# Mutating a minibinder against a gastrotropin-like protein from Osmerus

Target, a gastrotropin-like protein from Osmerus: MSFTGKYQMVRKENFDEYMQLHGLNNDLVKKGIDDMWVTEINQNDDFTLTKQFKNRSWTNTFTVGEHCELTSVNGVKFMTTPTIEEGKLKIQYPLYLYTAEVNGDELIETNTIFTKKGSSICYYYSKRI

Starting minibinder: VNLLFKYKKYKGLSKQDKKMVRSQVRYYREKIKKAKSPEEKEEILKEFKKQLKKLIDLLSEKN

Computed backbone of the complex, before any changes:
């Protein structure tokens, strides 16, 4: 199964609740995250995941199954091991667990945060363009 | 790892978050071992301290 493609976000679910739990009030991050961004994926020998926001982009390149250094959308470097499990890409970011899967022309992504107050899942739905 | 003991915010992190911070510490230790000059080691150390603080601060904001 290939993730390679360009996807235009068409819908978000639970985004406001997710932002409140995350405490993401940085103006630059808020402006970038508020967009209906484009996701570009190039899956060859490695995996390049790019988010195209209104005024900037955010790119990470990694090898699935290997311990890699990634950069968060806020510019913070961290170590993680991206995996693909049952057709679903999984990446543990510092503040959330990211997942992505492709179903036909649809890319479905989630960010899940677990806190002592409970968990919240933000869903992003994008269409192949 | 002993450097992490001096960070008050590190002590309050979850077990999972502490593991992520320790992975970053190990990553930078390997980079310092491979450095070819004292100047390169010093540059890596400066970057390490900067990035370590950023990661710990970010993880501490999960409340």
């Amino acid at each position: 199964m290939s993730f390679t493609g360009k996807y235009q976000m068409v819908r978000k679910e639970n985004f406001d609740e997710y932002m409140q739990l995350h405490g993401l009030n940085n103006d630059l991050v808020k402006k970038g995250i508020d967009d209906m961004w484009v996701t570009e994926i190039n899956q060859n020998d490695d995996f390049t995941l790019t988010k195209q926001f209104k005024n900037r982009s955010w790119t990470n390149t990694f090898t699935v199954g290997e311990h890699c250094e990634l950069t968060s959308v806020n510019g913070v470097k961290f170590m993680t091991t991206p995996t693909i499990e049952e057709g679903k890409l999984k990446i543990q970011y510092p503040l959330y667990l990211y997942t992505a899967e492709v179903n036909g022309d649809e890319l479905i992504e989630t960010n899940t945060i677990f806190t002592k107050k409970g968990s919240s899942i933000c869903y992003y739905y994008s269409k192949r363009i | 790892v002993n450097l992490l003991f001096k960070y008050k915010k590190y002590k309050g992190l979850s077990k999972q978050d502490k593991k992520m911070v320790r992975s970053q510490v190990r990553y930078y230790r390997e980079k310092i071992k491979k450095a070819k000059s004292p100047e390169e080691k010093e540059e890596i150390l400066k970057e390490f301290k900067k990035q370590l603080k950023k990661l710990i601060d970010l993880l501490s904001e999960k409340n």

All structures and effects described here were predicted, and none rests on a binding measurement.

1. The first variant combined V1S, at the binder's N-terminus, with G12L, in helix 1. The pair seemed to help predicted binding. Neither position made lasting contact with the target before or after, so the contacts did not explain the gain. Leucine favors a helix more than glycine does and may have steadied the fold, but it was not tested alone. This variant became the current lead.

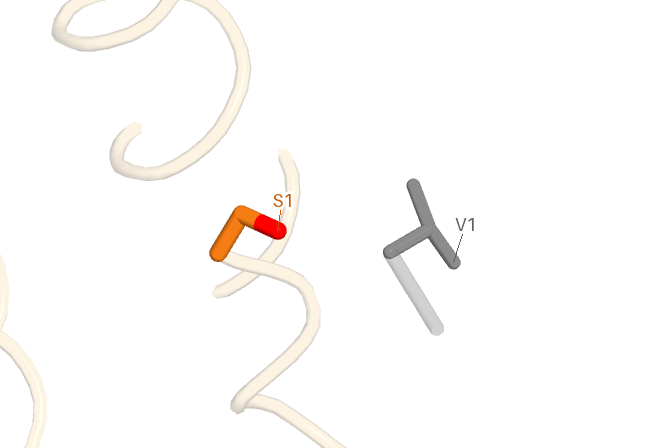
V1S, with the old binder laid onto the new pose and the old side chain gray, the new one orange; target residues, blue in close-ups, are too distant to appear. These views use one predicted model apiece and draw its polar contacts as dashes; some don't hold up in repeat predictions, and the text doesn't count them.

2. The takeaway for Y7M was that predicted binding held steady. Tyr7 lay in a binder loop and did not engage the target, and neither did the methionine. The aromatic ring appeared dispensable here, but replacing it offered no advantage, so the lead was unchanged.

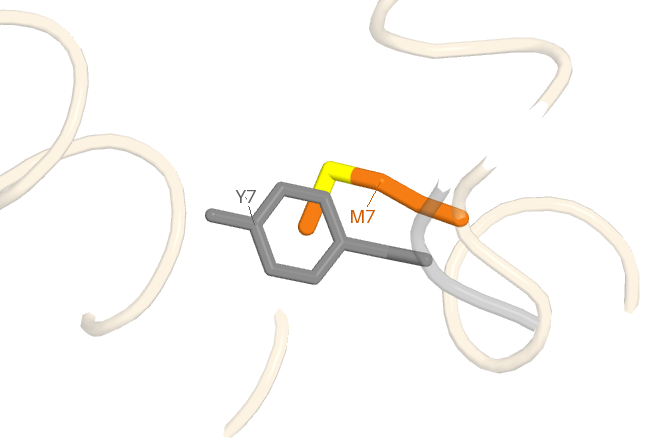
Y7M, with no target residue near enough to be drawn.

3. When Q51H was introduced into helix 3 of the current lead, predicted binding was greatly weakened. The binder's Gln51 had rested against target Lys77 and hydrogen-bonded to its backbone. Histidine kept the touch but lost the bond, probably because its rigid ring could not match the reach and angle of the glutamine amide. A new bond from binder Gln24 to the target's Met79 backbone did not compensate, and the mutation was discarded.

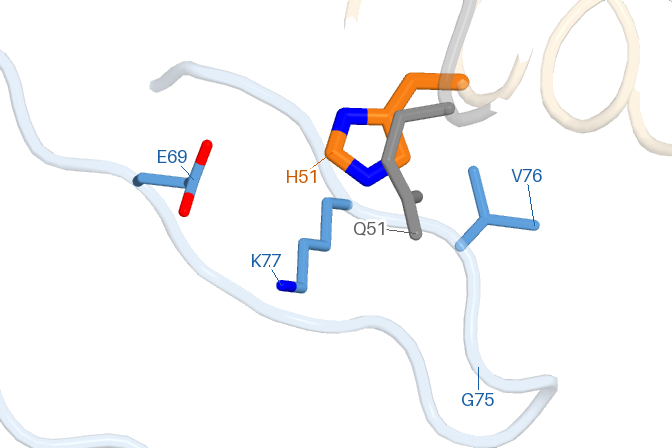
Q51H beside target Glu69, Gly75, Val76 and Lys77.

4. Q24T, in helix 2, together with N63Q, at the C-terminus, seemed to hurt predicted binding. The binder's Gln24 had hydrogen-bonded to the backbone of target Lys77, whereas the shorter threonine bonded to that of Met79. Gln63 only grazed target Thr115 and Lys116, and binder Gln16 and Met20 gained contacts with target Gln92. Losing the Lys77 bond was a plausible cause, though the mutations were not separated. Neither was kept.

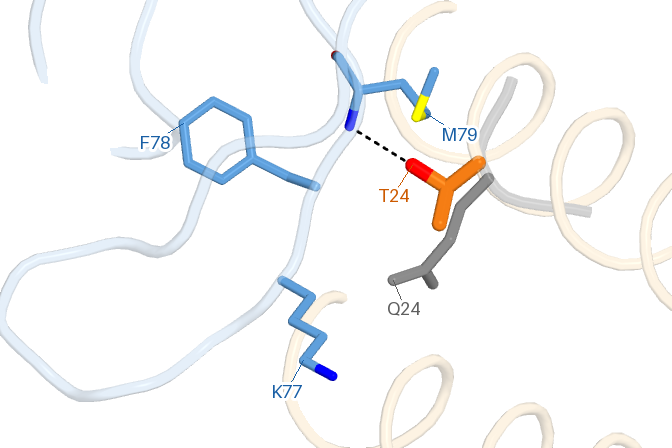
Q24T beside target Lys77, Phe78 and Met79.

5. For Q16K in helix 2, with K54S and L55M in helix 3, the takeaway was that predicted binding deteriorated sharply. The variant could not be placed reliably on the target, so its new contacts were unknown. In the lead, Gln16 had only brushed target Gln92, but Lys54 had leaned on Val76, and Leu55 had nestled against Val76, Phe78 and Pro94. Shortening one side chain and making its neighbor more flexible may have spoiled the fit to this hydrophobic patch. The lead was retained.

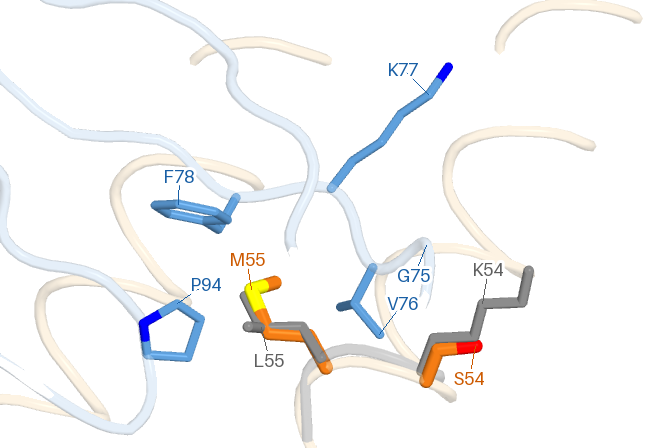
L55M and K54S, laid onto the earlier design's pose, near target Val76, Phe78 and Pro94.

6. With Y28N in helix 2 and L58V in helix 3, binding was predicted to be much weaker, and no dependable binding mode emerged. The binder's Tyr28 had been in marginal contact with target Glu69 and Lys77, while Leu58 had covered Val76, Pro94 and Leu95. Valine is shorter and less suited to a helix, so it may have failed to span that surface, although losing the tyrosine could also have mattered. Both mutations were dropped.

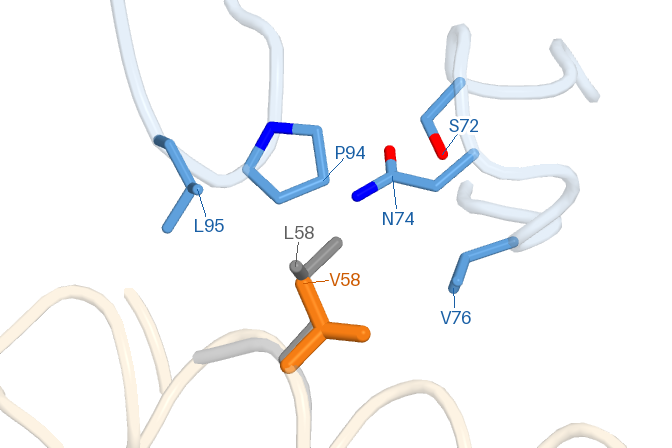
L58V, laid onto the earlier design's pose, near target Val76, Pro94 and Leu95.

7. L59V, in helix 3, seemed to hurt predicted binding. The binder's Leu59 had sat against Pro94 in a target loop, and valine still reached it. The list of partners therefore did not explain the loss. The smaller side chain may have covered the proline ring less fully, or its branching near the backbone may have strained the helix. Leucine stayed.

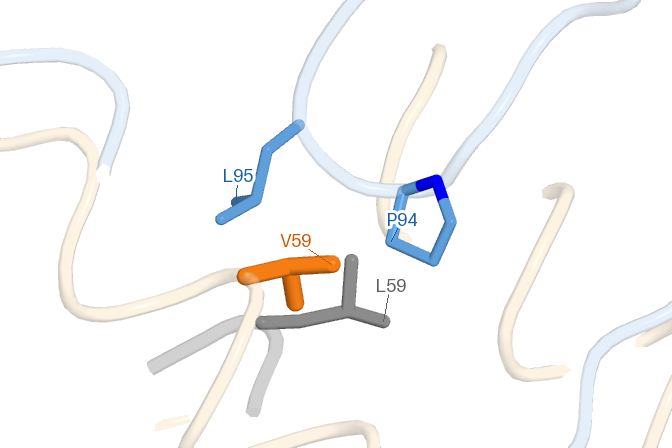
L59V beside target Pro94 and Leu95.

8. The takeaway for Y27H in helix 2, combined with K54Q and L55S in helix 3, was a steep fall in predicted binding. The modelled complex was too uncertain to reveal new contacts. The binder's Tyr27 had lain against target Glu69 and Met79, and Lys54 and Leu55 against the patch around Val76. A small, polar serine would cover that patch poorly, making L55S a likely suspect, but this variant could not apportion blame. It was set aside.

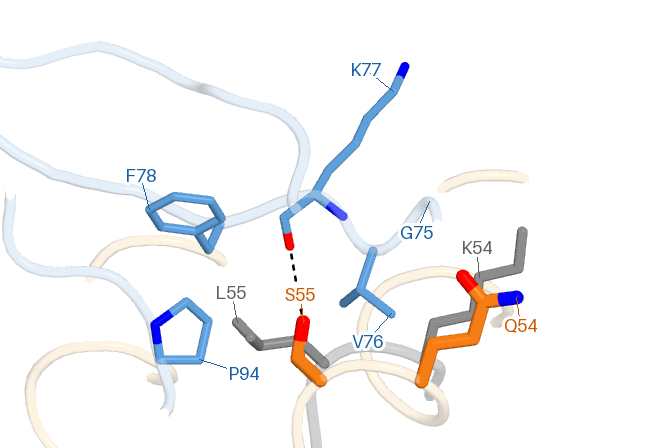
L55S and K54Q near target Val76, Lys77, Phe78 and Pro94.

9. When Q51W and L55E were introduced into helix 3, predicted binding was severely weakened, with no trustworthy placement on the target. Tryptophan put a bulky ring where the binder's Gln51 had bonded to the target's Lys77 backbone. Glutamate put a charge where Leu55 had met Val76, Phe78 and Pro94, and burying a charge against nonpolar groups is costly. Either could have accounted for the result, and the lead stood.

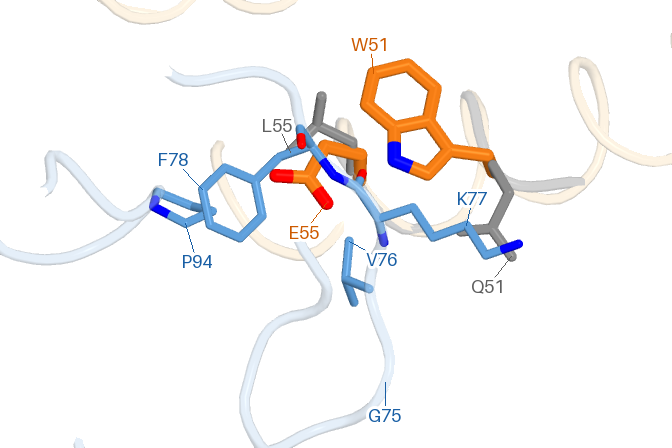
L55E and Q51W, laid onto the earlier design's pose, near target Val76, Lys77, Phe78 and Pro94.

10. S23A in helix 2, with K54A and L55M in helix 3, seemed to hurt predicted binding badly and left the binder's position unresolved. Its Ser23 had touched target Met79, and Lys54 and Leu55 had shared Val76. Alanine suits helices but offers little of the contact surface of lysine's long carbon chain. As in variant 5, methionine at 55 came with a shortened residue 54, so their effects remained entangled. Nothing was carried forward.

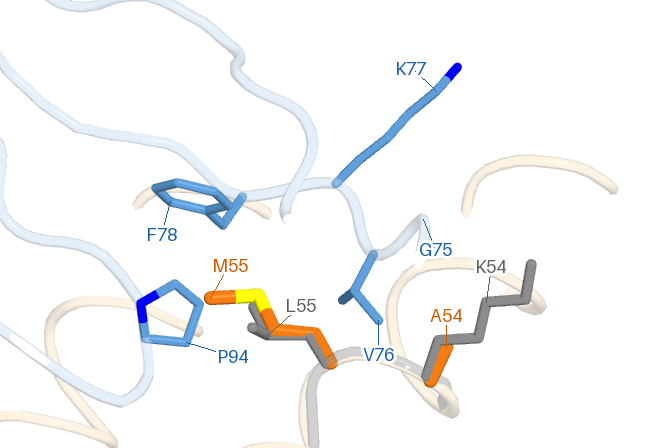
L55M and K54A, laid onto the earlier design's pose, near target Val76, Phe78 and Pro94.

11. The takeaway for Y27H alone was that predicted binding improved. In helix 2, the binder's Tyr27 had contacted target Glu69 and Met79, while histidine settled against Met79. No added contact explained the gain, though a smaller, more polar ring may have fitted better beside the acidic Glu69. This became the current lead, and it suggested that the mutations at 54 and 55 had caused the loss in variant 8.

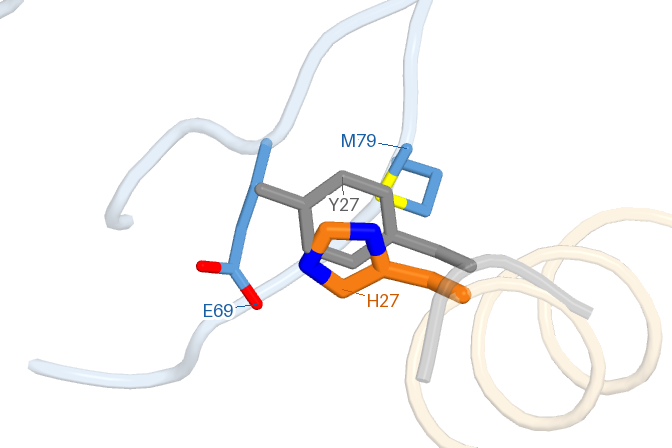
Y27H beside target Glu69 and Met79.

12. When K49R and E61L in helix 3 and N63Q at the C-terminus were added, predicted binding improved. The binder's Glu61 had scarcely reached target Leu95, whereas Leu61 made a proper hydrophobic contact with it. Binder Lys62 also gained a contact with target Thr115, and Met20 with Gln92. Position 49 stayed off the interface, and position 63 only skimmed Lys116 before and after. E61L offered the clearest explanation but was not isolated. All three mutations entered the current lead.

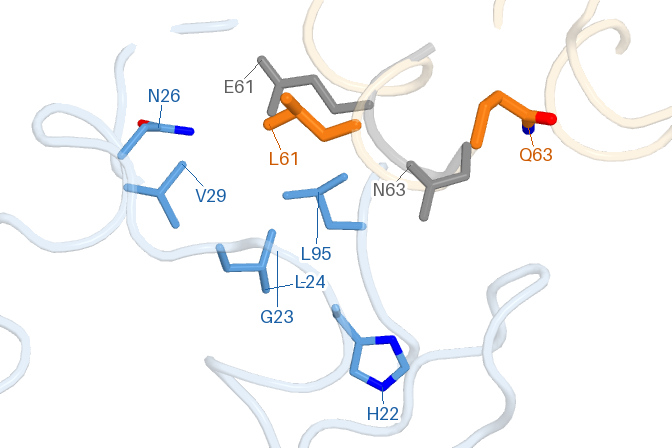
E61L and N63Q, with target residues including Leu24, Asn26, Val29 and Leu95.

13. Y7M, in the binder loop, paired with K33R, in helix 2, seemed to hurt predicted binding. Neither site engaged the target with its old or new residue, so the contacts gave no explanation. Y7M had been neutral in an earlier lead, which cast some suspicion on K33R, although the background had since changed. The pair was not adopted.

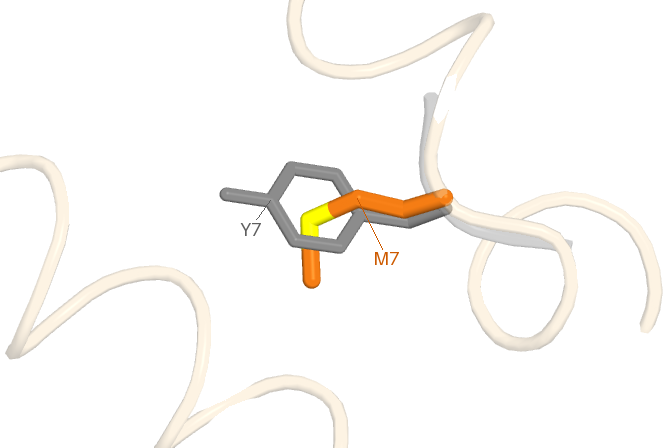
Y7M, with no target residue close enough to show.

14. For Y10F in helix 1, with E30N and K33R in helix 2, the takeaway was that predicted binding deteriorated. None of these binder positions held a contact with the target before or after. Yet Leu61 lost its contact with target Leu95, and Lys62 with Thr115. The mutations may have shifted the helices indirectly. K33R had now appeared in two weaker variants, though never alone, and the lead remained.

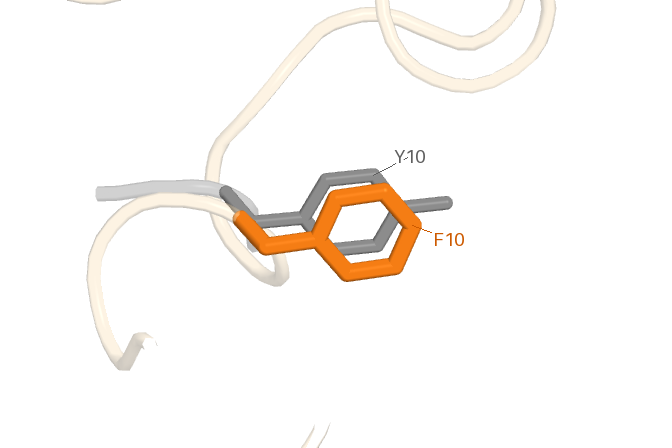
Y10F, with no target residue within drawing range.

15. When Q16P in helix 2 and E47D and F48G in helix 3 were introduced, predicted binding was essentially unchanged. The binder's Glu47 had formed a salt bridge with target Lys77, which the shorter aspartate hardly reached. Pro16 gave up a faint contact with Gln92, and position 48 remained off the interface. Binder Gln24 moved its hydrogen bond from the Lys77 backbone to that of Met79 and gained contact with Phe78, perhaps offsetting the losses. Proline and glycine usually destabilize helices, so their tolerance was surprising. The lead did not change.

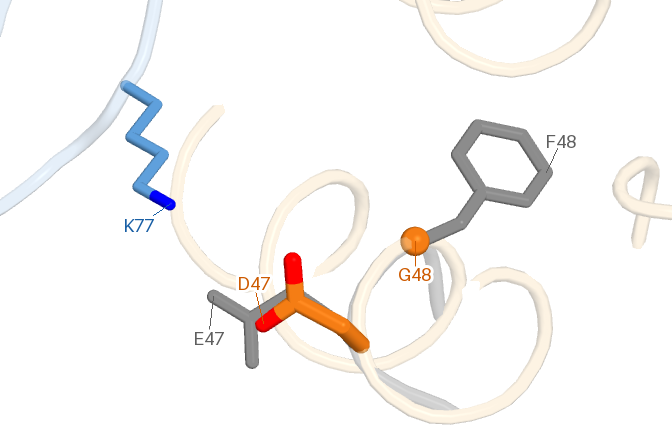
E47D and F48G, with target Lys77.

16. Q51R, L55M and L59F, all in helix 3, together seemed to hurt predicted binding greatly, and no credible complex was obtained. They replaced the binder residues that had bonded to the target's Lys77 backbone and covered Val76, Phe78 and Pro94. Arginine may have been repelled by Lys77, and phenylalanine may have crowded Pro94. L55M again appeared in a much weaker variant, but again with other mutations. The variant was discarded.

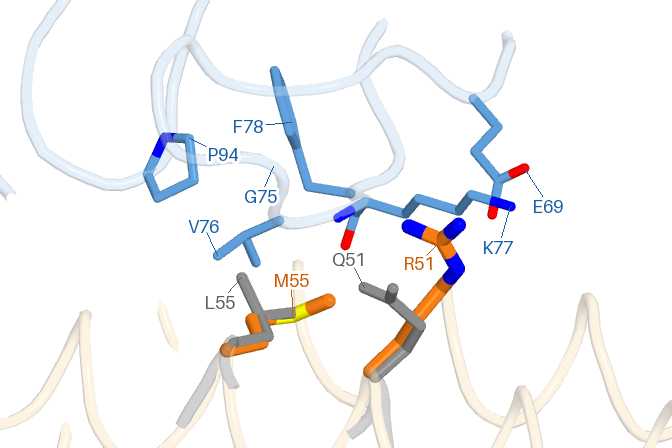
Q51R and L55M, laid onto the earlier design's pose, near target Val76, Lys77, Phe78 and Pro94.

17. The takeaway for Y28N in helix 2 with E47L in helix 3 was a large drop in predicted binding. The binder's Leu47 could not form the salt bridge to target Lys77, and Asn28 lost tyrosine's light contacts with Glu69 and Lys77. Binder Gln24 shifted from Lys77 toward Phe78 and Met79, while Met20 lost Gln92 and Leu61 lost Leu95. Variant 15 had tolerated losing the salt bridge, so removing the negative charge altogether, or the tyrosine also lost in variant 6, may have mattered more. Neither mutation was kept.

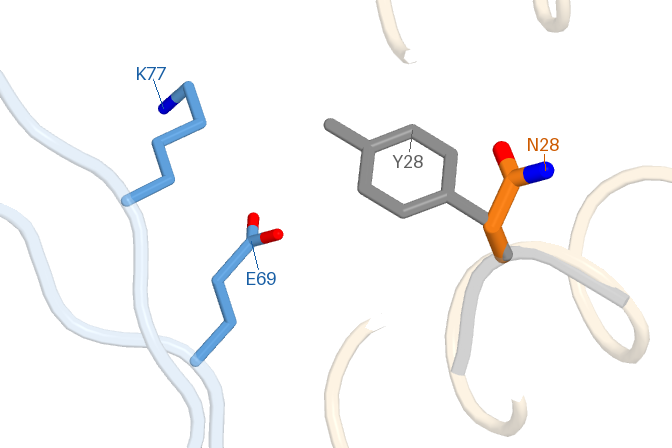
Y28N beside target Glu69 and Lys77.

The best design overall was variant 12, carrying V1S, G12L, Y27H, K49R, E61L and N63Q. It was predicted to bind far better than the starting design, with a confidently modelled interface.

Final minibinder: SNLLFKYKKYKLLSKQDKKMVRSQVRHYREKIKKAKSPEEKEEILKEFRKQLKKLIDLLSLKQ

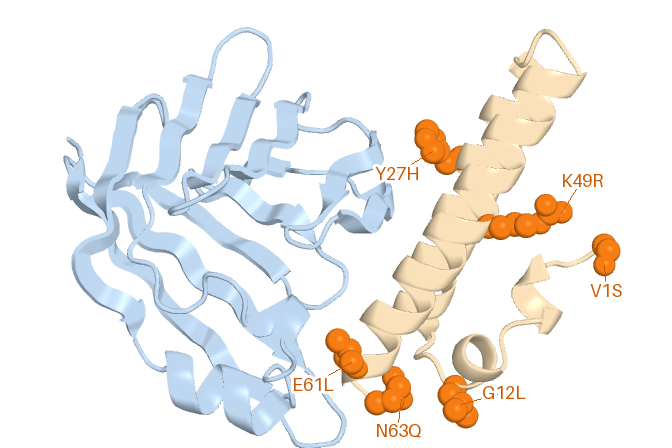
The final complex, with the target pale blue, the binder pale orange and the side chains that differ from the start as orange spheres.

For this target, the predictions favored hydrophobic coverage of Val76, Phe78, Pro94 and Leu95. The binder supplied it through Leu55, Leu58, Leu59 and Leu61 on helix 3, helped by Lys54 and by Met20 on helix 2. Beyond them, Lys62 bonded to the target's Pro94 backbone and contacted Leu95, Ile113 and Thr115.

Along the target strand bearing Lys77, the predictions favored well-placed polar groups: glutamines at binder positions 24 and 51 to bond to its backbone, and an acidic residue at 47 near its charge. At 27, histidine was preferred to tyrosine. In the final model it lay against target Met79 and Glu69, while the nearby Ser23 touched Met79 and bonded to target His67.

The predictions argued most directly against histidine at 51 and valine at 59. Every variant that replaced Leu55, Lys54, Leu58 or Tyr28 also fared far worse, though always with other mutations present, so these residues were best left in place. Even positions away from the interface called for care, since changing them could move predicted binding in either direction.